# Mutating a nanobody against an ANR family transcriptional regulator

Our target was an ANR family transcriptional regulator.

Target sequence: MKKLESYRDFSQHAAEMERAGAWKQAESAWEKAATVARRRENQEWAENRRLFCAHYVRYPARRPEVNHG

Starting nanobody, numbered sequentially: QVQLVESGGGLVQAGGSLRLSCAASGYISSIDMYGWYRQAPGKERELVAGIITGDGGTYYADSVKGRFTISRDNAKNTVYLQMNSLKPEDTAVYYCAALGFGDSPKRYWGQGTQVTVSS

This is the structural model for those sequences.
């Protein structure tokens, strides 16, 4: 059974994980956001952010410093 | 508040090369990725190449891998797409996009430039 969950919930969580440098968690949340998106614009955006995060999952040595200033 | 100006499109024979340019201006400090998209008649727009501003990391669609190269000149705030070994199926309008960070779309688009590859 597929649960109906808000695109905004997934995209907000994904952005929080991205900001924290939790790249795998961010990638997974963007993937879920893309899956539940009803608007083409949101689907496309979530997929773009998933690719951005996937880069840093694949190449950990390139990850930027997490700045908790 | 980001402006993107594309150039370099045109008509070229199959097997030929073109270089597209995208000059970015405005509030570009918030941009963390640039991309080239294309849309052929009757098809959905697709991302063909992307470049991450932070480390220069790149993405390529499988259909262009090995033939197209994305690059960025930081001093000129200009993104390039070098397209080699062009095929008729590369015929499309090519769009430059600048992407910011956020939970909702923060994308800016250029006007698009036509690339036509004759057989």
């Amino acid at each position: 059974m597929k649960k109906l969950e808000s695109y905004r919930d997934f995209s907000q969580h994904a952005a929080e994980m991205e900001r924290a440098g939790a790249w795998k968690q961010a990638e997974s949340a963007w993937e879920k956001a893309a899956t539940v998106a009803r608007r083409r614009e949101n689907q496309e955006w979530a997929e773009n952010r998933r690719l951005f995060c996937a880069h840093y999952v694949r190449y950990p040595a390139r990850r930027p410093e997490v700045n908790h200033g | 508040q980001v402006q993107l100006v594309e150039s370099g499109g045109g008509l070229v024979q199959a097997g030929g090369s073109l270089r597209l340019s995208c000059a970015a201006s405005g509030y570009i400090s918030s941009i963390d990725m640039y991309g080239w998209y294309r849309q052929a008649p009757g098809k959905e727009r697709e991302l063909v190449a992307g470049i991450i501003t932070g480390d220069g990391g790149t993405y390529y669609a499988d259909s262009v891998k090995g033939r197209f190269t994305i690059s960025r000149d930081n001093a000129k705030n200009t993104v390039y797409l070098q397209m080699n070994s062009l095929k008729p199926e590369d015929t499309a309008v090519y769009y430059c996009a600048a992407l910011g960070f956020g939970d909702s779309p923060k994308r800016y688009w250029g006007q698009g430039t036509q690339v036509t590859v004759s057989s």

Every structure and binding effect here was computed, and none was measured.

## Ile52Asn + Asp55Pro + Tyr59Phe + Gly100Phe

We began in the nanobody's CDR2, where Ile52 packed on target Phe52 and His55, Asp55 hydrogen-bonded to that histidine, and Tyr59 rested on target Leu51. In CDR3, Gly100's backbone bonded to target Arg49.

This mutant's predicted binding was far weaker than that of the parent, our best design so far. No reliable pose emerged; losing both a greasy contact and a hydrogen-bonding side chain may have contributed.

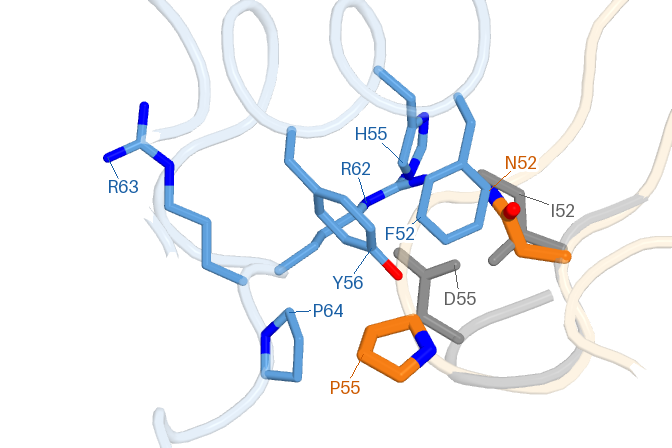
Asp55Pro and Ile52Asn on the parent's pose near target Phe52 and His55, with old side chains gray, new ones orange and target residues blue. The close-ups each come from a single predicted structure, whose polar contacts are dashed; the text follows the consensus of the predictions, so the two can differ.

## Asp55Phe + Gly102Val + Asp103His + Ser104Tyr

Besides holding target His55, Asp55 lay against target Arg62. In CDR3, the backbones of Gly102 and Asp103 bonded to target Trp45 and Ser11, respectively, while Ser104 grazed Trp45.

Grafting these onto the parent greatly loosened its predicted grip. The complex became uncertain, perhaps because every replacement added bulk.

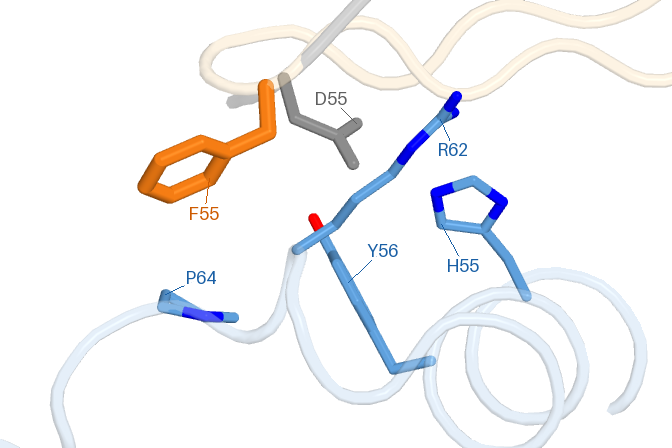
Asp55Phe on the parent's pose, near target His55 and Arg62.

## Asp32Gly + Ile52Thr + Phe101Gly + Pro105Leu

CDR1's Asp32 formed a salt bridge with target Arg49 and, like Ile52, touched target Phe52. Phe101 covered target Ala15, Glu18 and Arg19, and Pro105 met target Glu41 and Trp45.

For this mutant, computed binding strength shrank sharply, leaving no trustworthy pose. The glycines probably gave up too much contact surface.

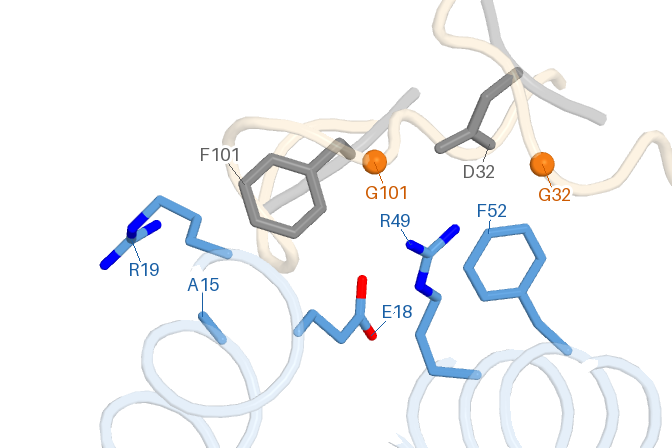
Phe101Gly and Asp32Gly, with target Ala15, Glu18, Arg19, Arg49 and Phe52.

## Gly100Tyr + Phe101Glu + Ser104Asp + Lys106Asn

Now stay within CDR3. Gly100 bonded to target Arg49, Phe101 covered the patch around target Glu18, and Ser104 and Lys106 brushed target Trp45.

With these mutations, predicted binding appeared diminished. Tyr100 kept the backbone bond, Asp104 paired with target Arg8, and Asn106 packed on Trp45. Glu101, however, left the patch uncovered, and those gains apparently could not replace the ring.

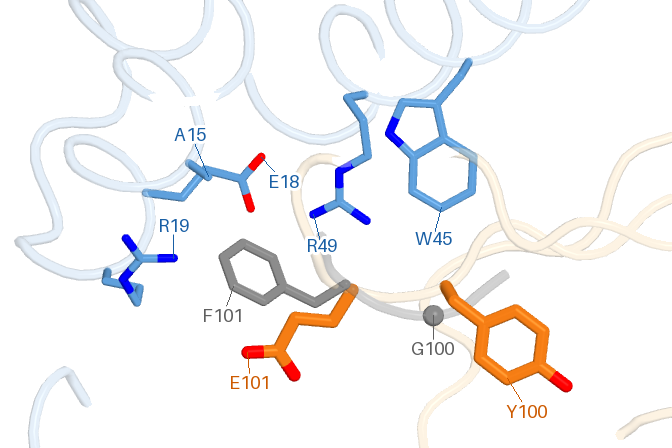
Phe101Glu and Gly100Tyr, with target Ala15, Glu18, Arg19 and Arg49.

## Asp55Glu + Gly57Ala + Pro105Gly

Asp55 engaged target His55 and Arg62, which neighboring Gly57 only skimmed. Pro105 sat against target Glu41 and Trp45.

Here the modelled association was much weaker than the parent's, with no dependable pose. Glutamate keeps aspartate's charge but reaches farther, and glycine makes a loop floppier; either could have mattered.

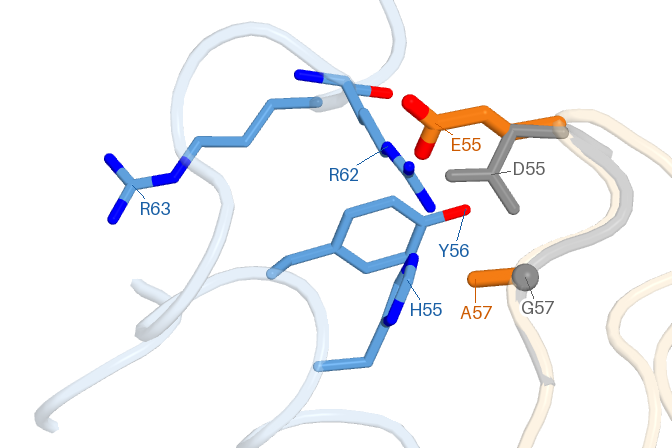
Asp55Glu and Gly57Ala on the parent's pose, near target His55 and Arg62.

## Gly57Arg + Asp103Glu + Arg107Glu

Gly57 lay near target Arg62, and Asp103 touched target Ser11 and Gln12. Arg107 bonded to target Glu41's backbone, packed on target Trp45 and formed a salt bridge with target Glu44.

These mutations badly loosened the predicted grip, and placement became uncertain. Repulsion is plausible, since arginine would face arginine and glutamate would face glutamate.

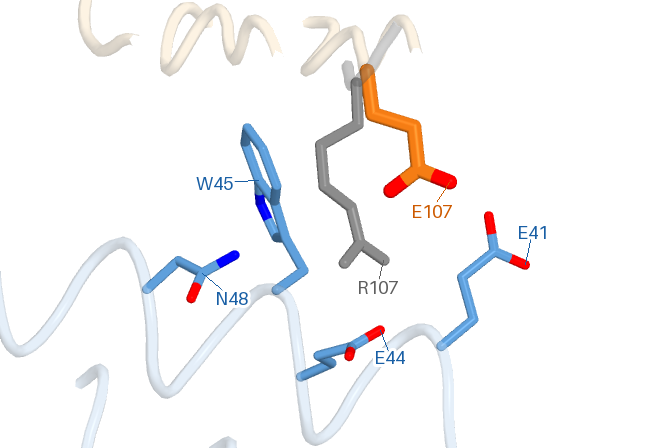
Arg107Glu on the parent's pose, near target Glu41, Glu44 and Trp45.

## Asp55Trp + Tyr59Ala + Gly102Met

Asp55 held target His55, Tyr59 covered target Leu51, and Gly102's backbone bonded to target Trp45.

Expected binding strength fell steeply, and no convincing pose remained. Alanine may have left a gap while the larger residues crowded their sites.

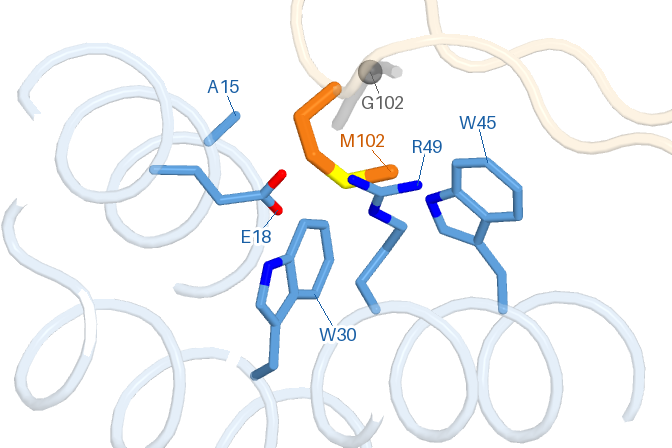
Gly102Met on the parent's pose, near target Trp30, Trp45 and Arg49.

## Gly57Leu + Gly102Leu

Consider these two glycines: Gly57 skimmed target His55 and Arg62, while Gly102 came close enough to bond to target Trp45.

With both leucines present, modelled binding appeared greatly diminished and the pose unreliable. Position 102 may have lacked room for a side chain, although position 57 could share the blame.

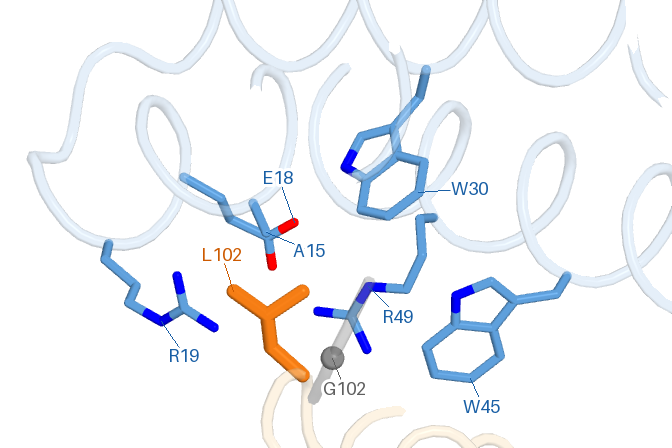
Gly102Leu, with target Ala15, Glu18, Trp30, Trp45 and Arg49.

## Gly57Asn + Ser104Met + Lys106Tyr

All three original residues made only glancing contact, Gly57 with target His55 and Arg62, the others with target Trp45.

This mutant's predicted hold was far weaker than the parent's. It had no credible pose, and the old contacts did not explain why.

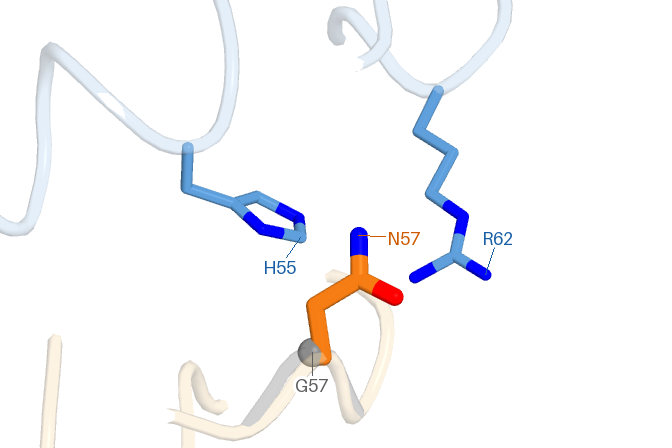
Gly57Asn on the parent's pose, near target His55 and Arg62.

## Asp32Leu + Asp55Glu + Asp103Phe + Arg107Ile

Asp32 and Arg107 formed salt bridges with target Arg49 and Glu44, respectively. Asp55 bonded to target His55, and Asp103 to target Ser11.

Putting these into the parent greatly loosened its computed grip and left the pose unresolved. Disturbing so many polar contacts together may have been too costly.

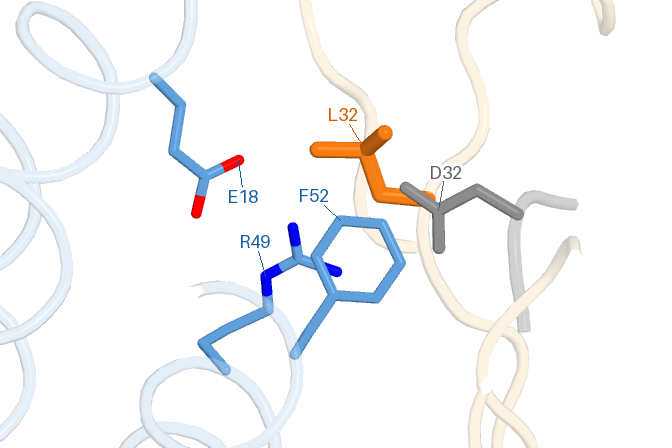
Asp32Leu, with target Glu18, Arg49 and Phe52.

## Gly57Glu + Gly102Thr + Ser104Arg

Gly57 sat near target His55 and Arg62. Gly102 bonded to target Trp45, which Ser104 only brushed.

Predicted binding strength dropped sharply, without a reliable pose. As with valine, methionine and leucine, a side chain at 102 may have obstructed the backbone's approach.

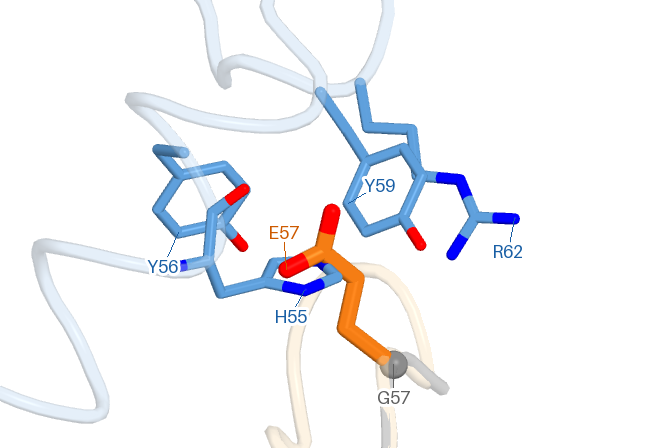
Gly57Glu on the parent's pose, near target His55 and Arg62.

## Gly57Asp + Leu99His + Lys106Arg + Arg107Asn

Leu99 packed on target Trp45 and Asn48, beside Arg107's salt bridge to target Glu44. Gly57 skimmed target Arg62, and Lys106 skimmed Trp45.

With this set, computed binding appeared severely diminished and the pose doubtful. Polar replacements at 99 and 107 may have covered the tryptophan poorly.

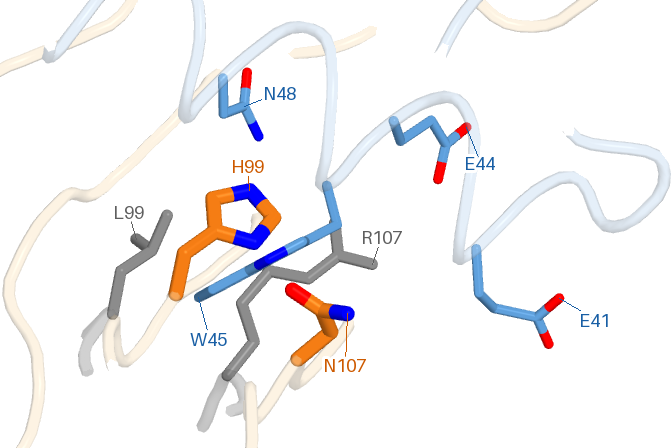
Arg107Asn and Leu99His, with target Glu44, Trp45 and Asn48.

## Gly56Asp + Ser104Lys

Gly56, in CDR2, had no consistent target contact, and Ser104 only grazed target Trp45.

This mutant's predicted binding was stronger, and it became the parent. Neither new side chain touched the target steadily. Phe101 traded target Ala15 for target Phe52, while Asp32 lost both its salt bridge to target Arg49 and its unfavorable closeness to target Glu18. Any benefit was presumably indirect, perhaps through loop shape.

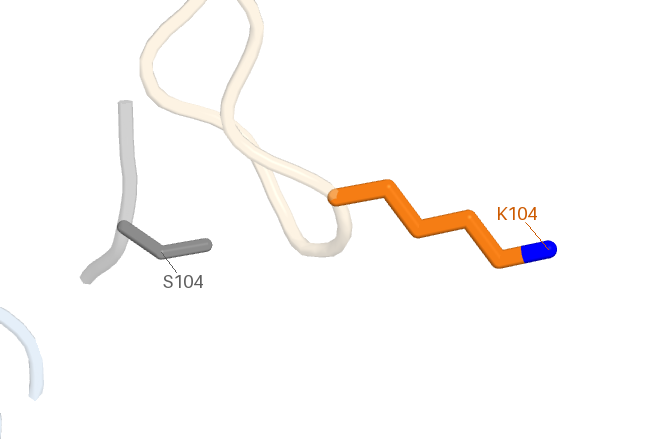
Ser104Lys, with the old binder laid onto the new pose and no target residue near enough to draw.

## Gly57Thr + Gly100Ala + Arg107Leu

In this parent, Gly57 brushed target His55 and Gly100 brushed target Trp45. Arg107 still engaged target Glu41, Glu44 and Trp45.

Adding these mutations greatly loosened the modelled grip, and no clear pose emerged. Leucine could not keep arginine's polar bonds, but that alone need not explain the result.

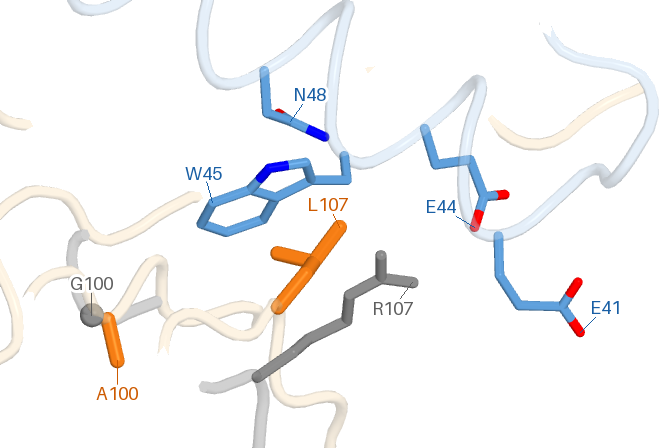
Arg107Leu and Gly100Ala, with target Glu41, Glu44, Trp45 and Asn48.

## Leu99Gly + Lys104Ser

Leu99 rested on target Trp45 and Asn48, while Lys104 had no lasting contact.

Expected binding strength shrank dramatically, and the pose shifted. Asp32 regained target Arg49, but Gly99 hardly reached Trp45, and Phe101 stopped packing on it. Exposing that ring probably hurt, though the reversion at 104 may also have counted.

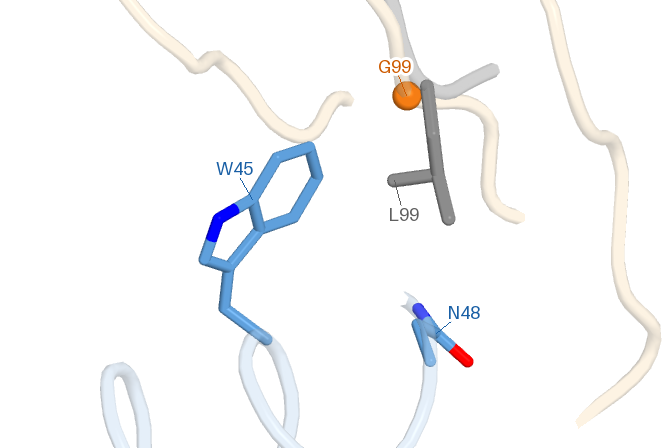
Leu99Gly, with target Trp45 and Asn48.

## Leu99Gly + Asp103Leu + Arg107Leu

Leu99 covered target Trp45 and Asn48, Asp103 by now only grazed target Arg19, and Arg107 paired with target Glu44.

With these together, predicted binding appeared enhanced, and we had a new parent. Leu107 packed on target Glu44, Trp45 and Asn48, while Gly99 barely reached Trp45 and Leu103 found no steady partner. Asp32's salt bridge returned, although binder Tyr37 lost its bond to Asn48.

Notice that Leu99Gly and Arg107Leu had each appeared in a poorer mutant. Plausibly, glycine vacated space and the new leucine took over the packing.

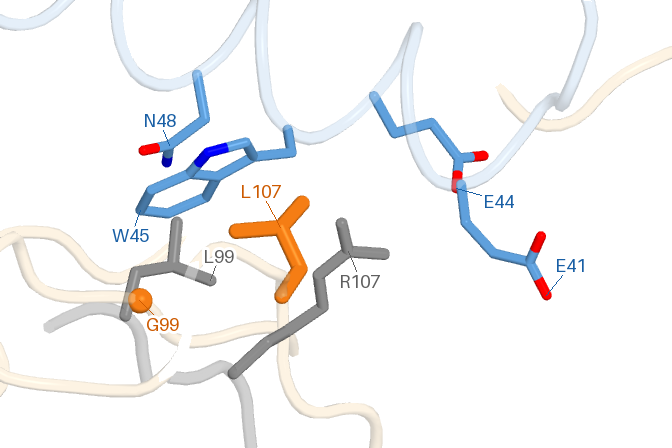
Arg107Leu and Leu99Gly, with target Glu44, Trp45 and Asn48.

## Ile52Thr + Gly57Pro + Phe101Tyr + Pro105Tyr

Ile52 packed on target Phe52 and His55, with Gly57 nearby. Phe101 covered target Ala15, Glu18 and Arg19, and Pro105 touched target Trp45.

The computed association was far weaker than the parent's, with no dependable pose. Threonine may have weakened the aromatic packing, or proline distorted CDR2.

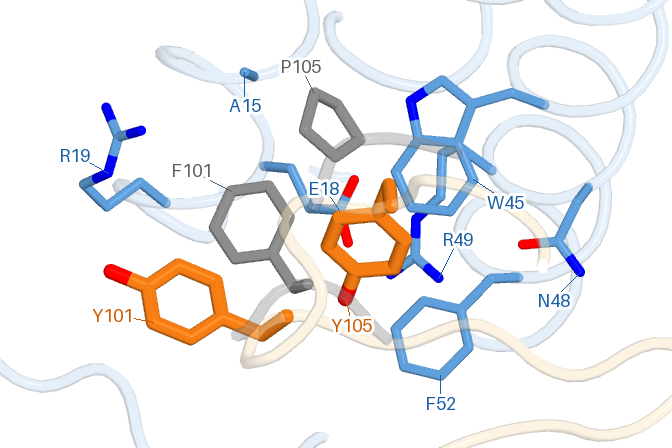
Phe101Tyr and Pro105Tyr on the parent's pose, near target Glu18, Arg19 and Trp45.

## Gly100Ser + Lys106Pro

Both original residues lightly touched target Trp45, and Gly100 also brushed target Arg49.

These mutations greatly loosened the predicted grip. Yet Ser100 kept the same light contacts, and Pro106 gained packing on target Glu41. The contacts did not explain the loss; proline may have strained the loop.

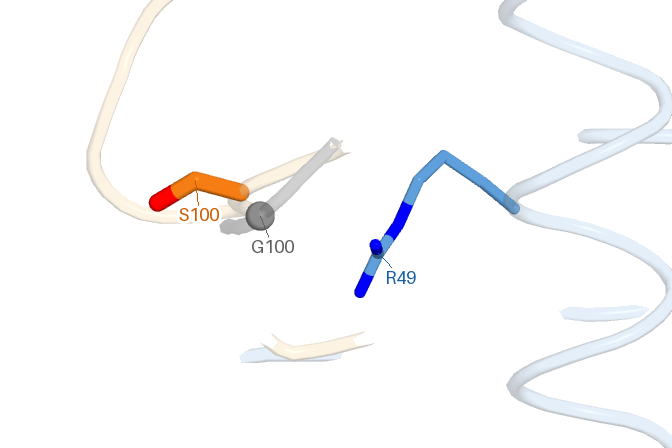
Gly100Ser, with target Arg49.

## Gly57Thr + Gly100Ala + Lys104Ser + Pro105Ile

Gly57 skimmed target His55 and Arg62. Pro105 packed on target Trp45, which Gly100 and Lys104 only grazed.

Predicted binding strength grew, and we kept all four mutations. Thr57 packed on His55 and hydrogen-bonded to Arg62, while Ala100 and Ser104 remained peripheral. Ile105 made a backbone bond to Trp45, possibly helped by the amide hydrogen that proline lacks. Binder Tyr59 also gained a bond to His55.

Gly57Thr and Gly100Ala had fared badly in an earlier mutant, so context evidently mattered.

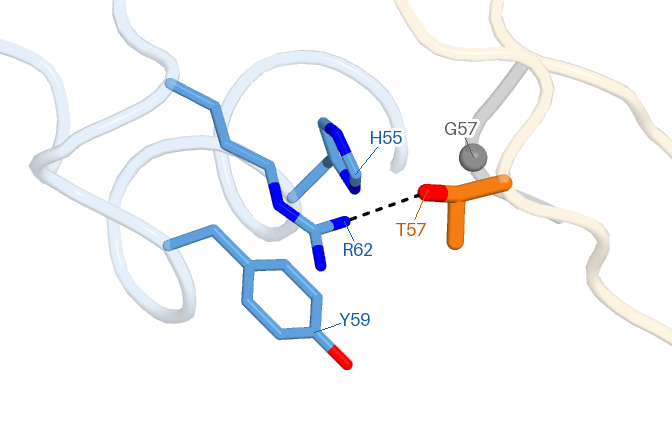
Gly57Thr, with target His55, Tyr59 and Arg62.

## The resulting design

That mutant was the best overall, with a confidently modelled interface and far stronger predicted binding than the start. It carried Gly56Asp + Gly57Thr + Leu99Gly + Gly100Ala + Asp103Leu + Pro105Ile + Arg107Leu.

Final sequence: QVQLVESGGGLVQAGGSLRLSCAASGYISSIDMYGWYRQAPGKERELVAGIITGDDTTYYADSVKGRFTISRDNAKNTVYLQMNSLKPEDTAVYYCAAGAFGLSIKLYWGQGTQVTVSS

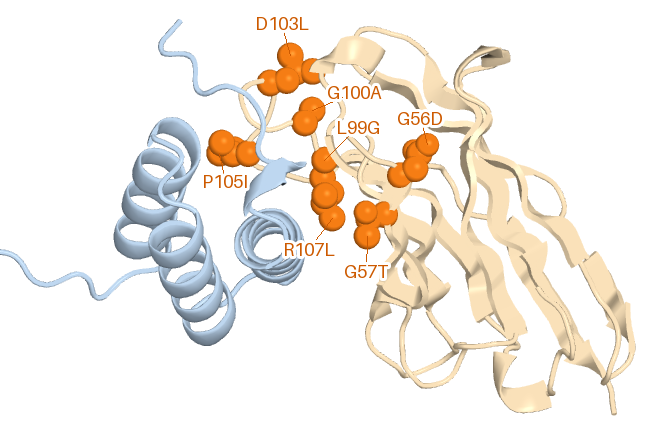
The final complex, with the target pale blue, the binder pale orange and changed side chains as orange spheres.

## What this target wants

So what did the predictions favor? Around target Trp45 and Asn48, they favored hydrophobic cover, finally supplied by Leu107 alongside Gly99, plus a backbone bond from Ile105. Target Leu51, Phe52 and His55 suited the greasy or aromatic Met33, Ile52 and Tyr59. The patch at target Ala15, Glu18 and Arg19 suited Phe101's ring.

Target His55 and Arg62 suited short polar partners, Asp55 and Thr57. Complementary charges completed the interface: binder Asp32 with target Arg49, binder Lys106 with target Glu41, binder Glu44 with target Arg40, and binder Arg45 with target Glu44.

The predictions discouraged replacing Ile52, Asp55, Phe101 or Gly102, leaving target Trp45 bare, and introducing like charges opposite target Glu44 or Arg62. Because no mutation was tried alone, these preferences remain inferences from combinations.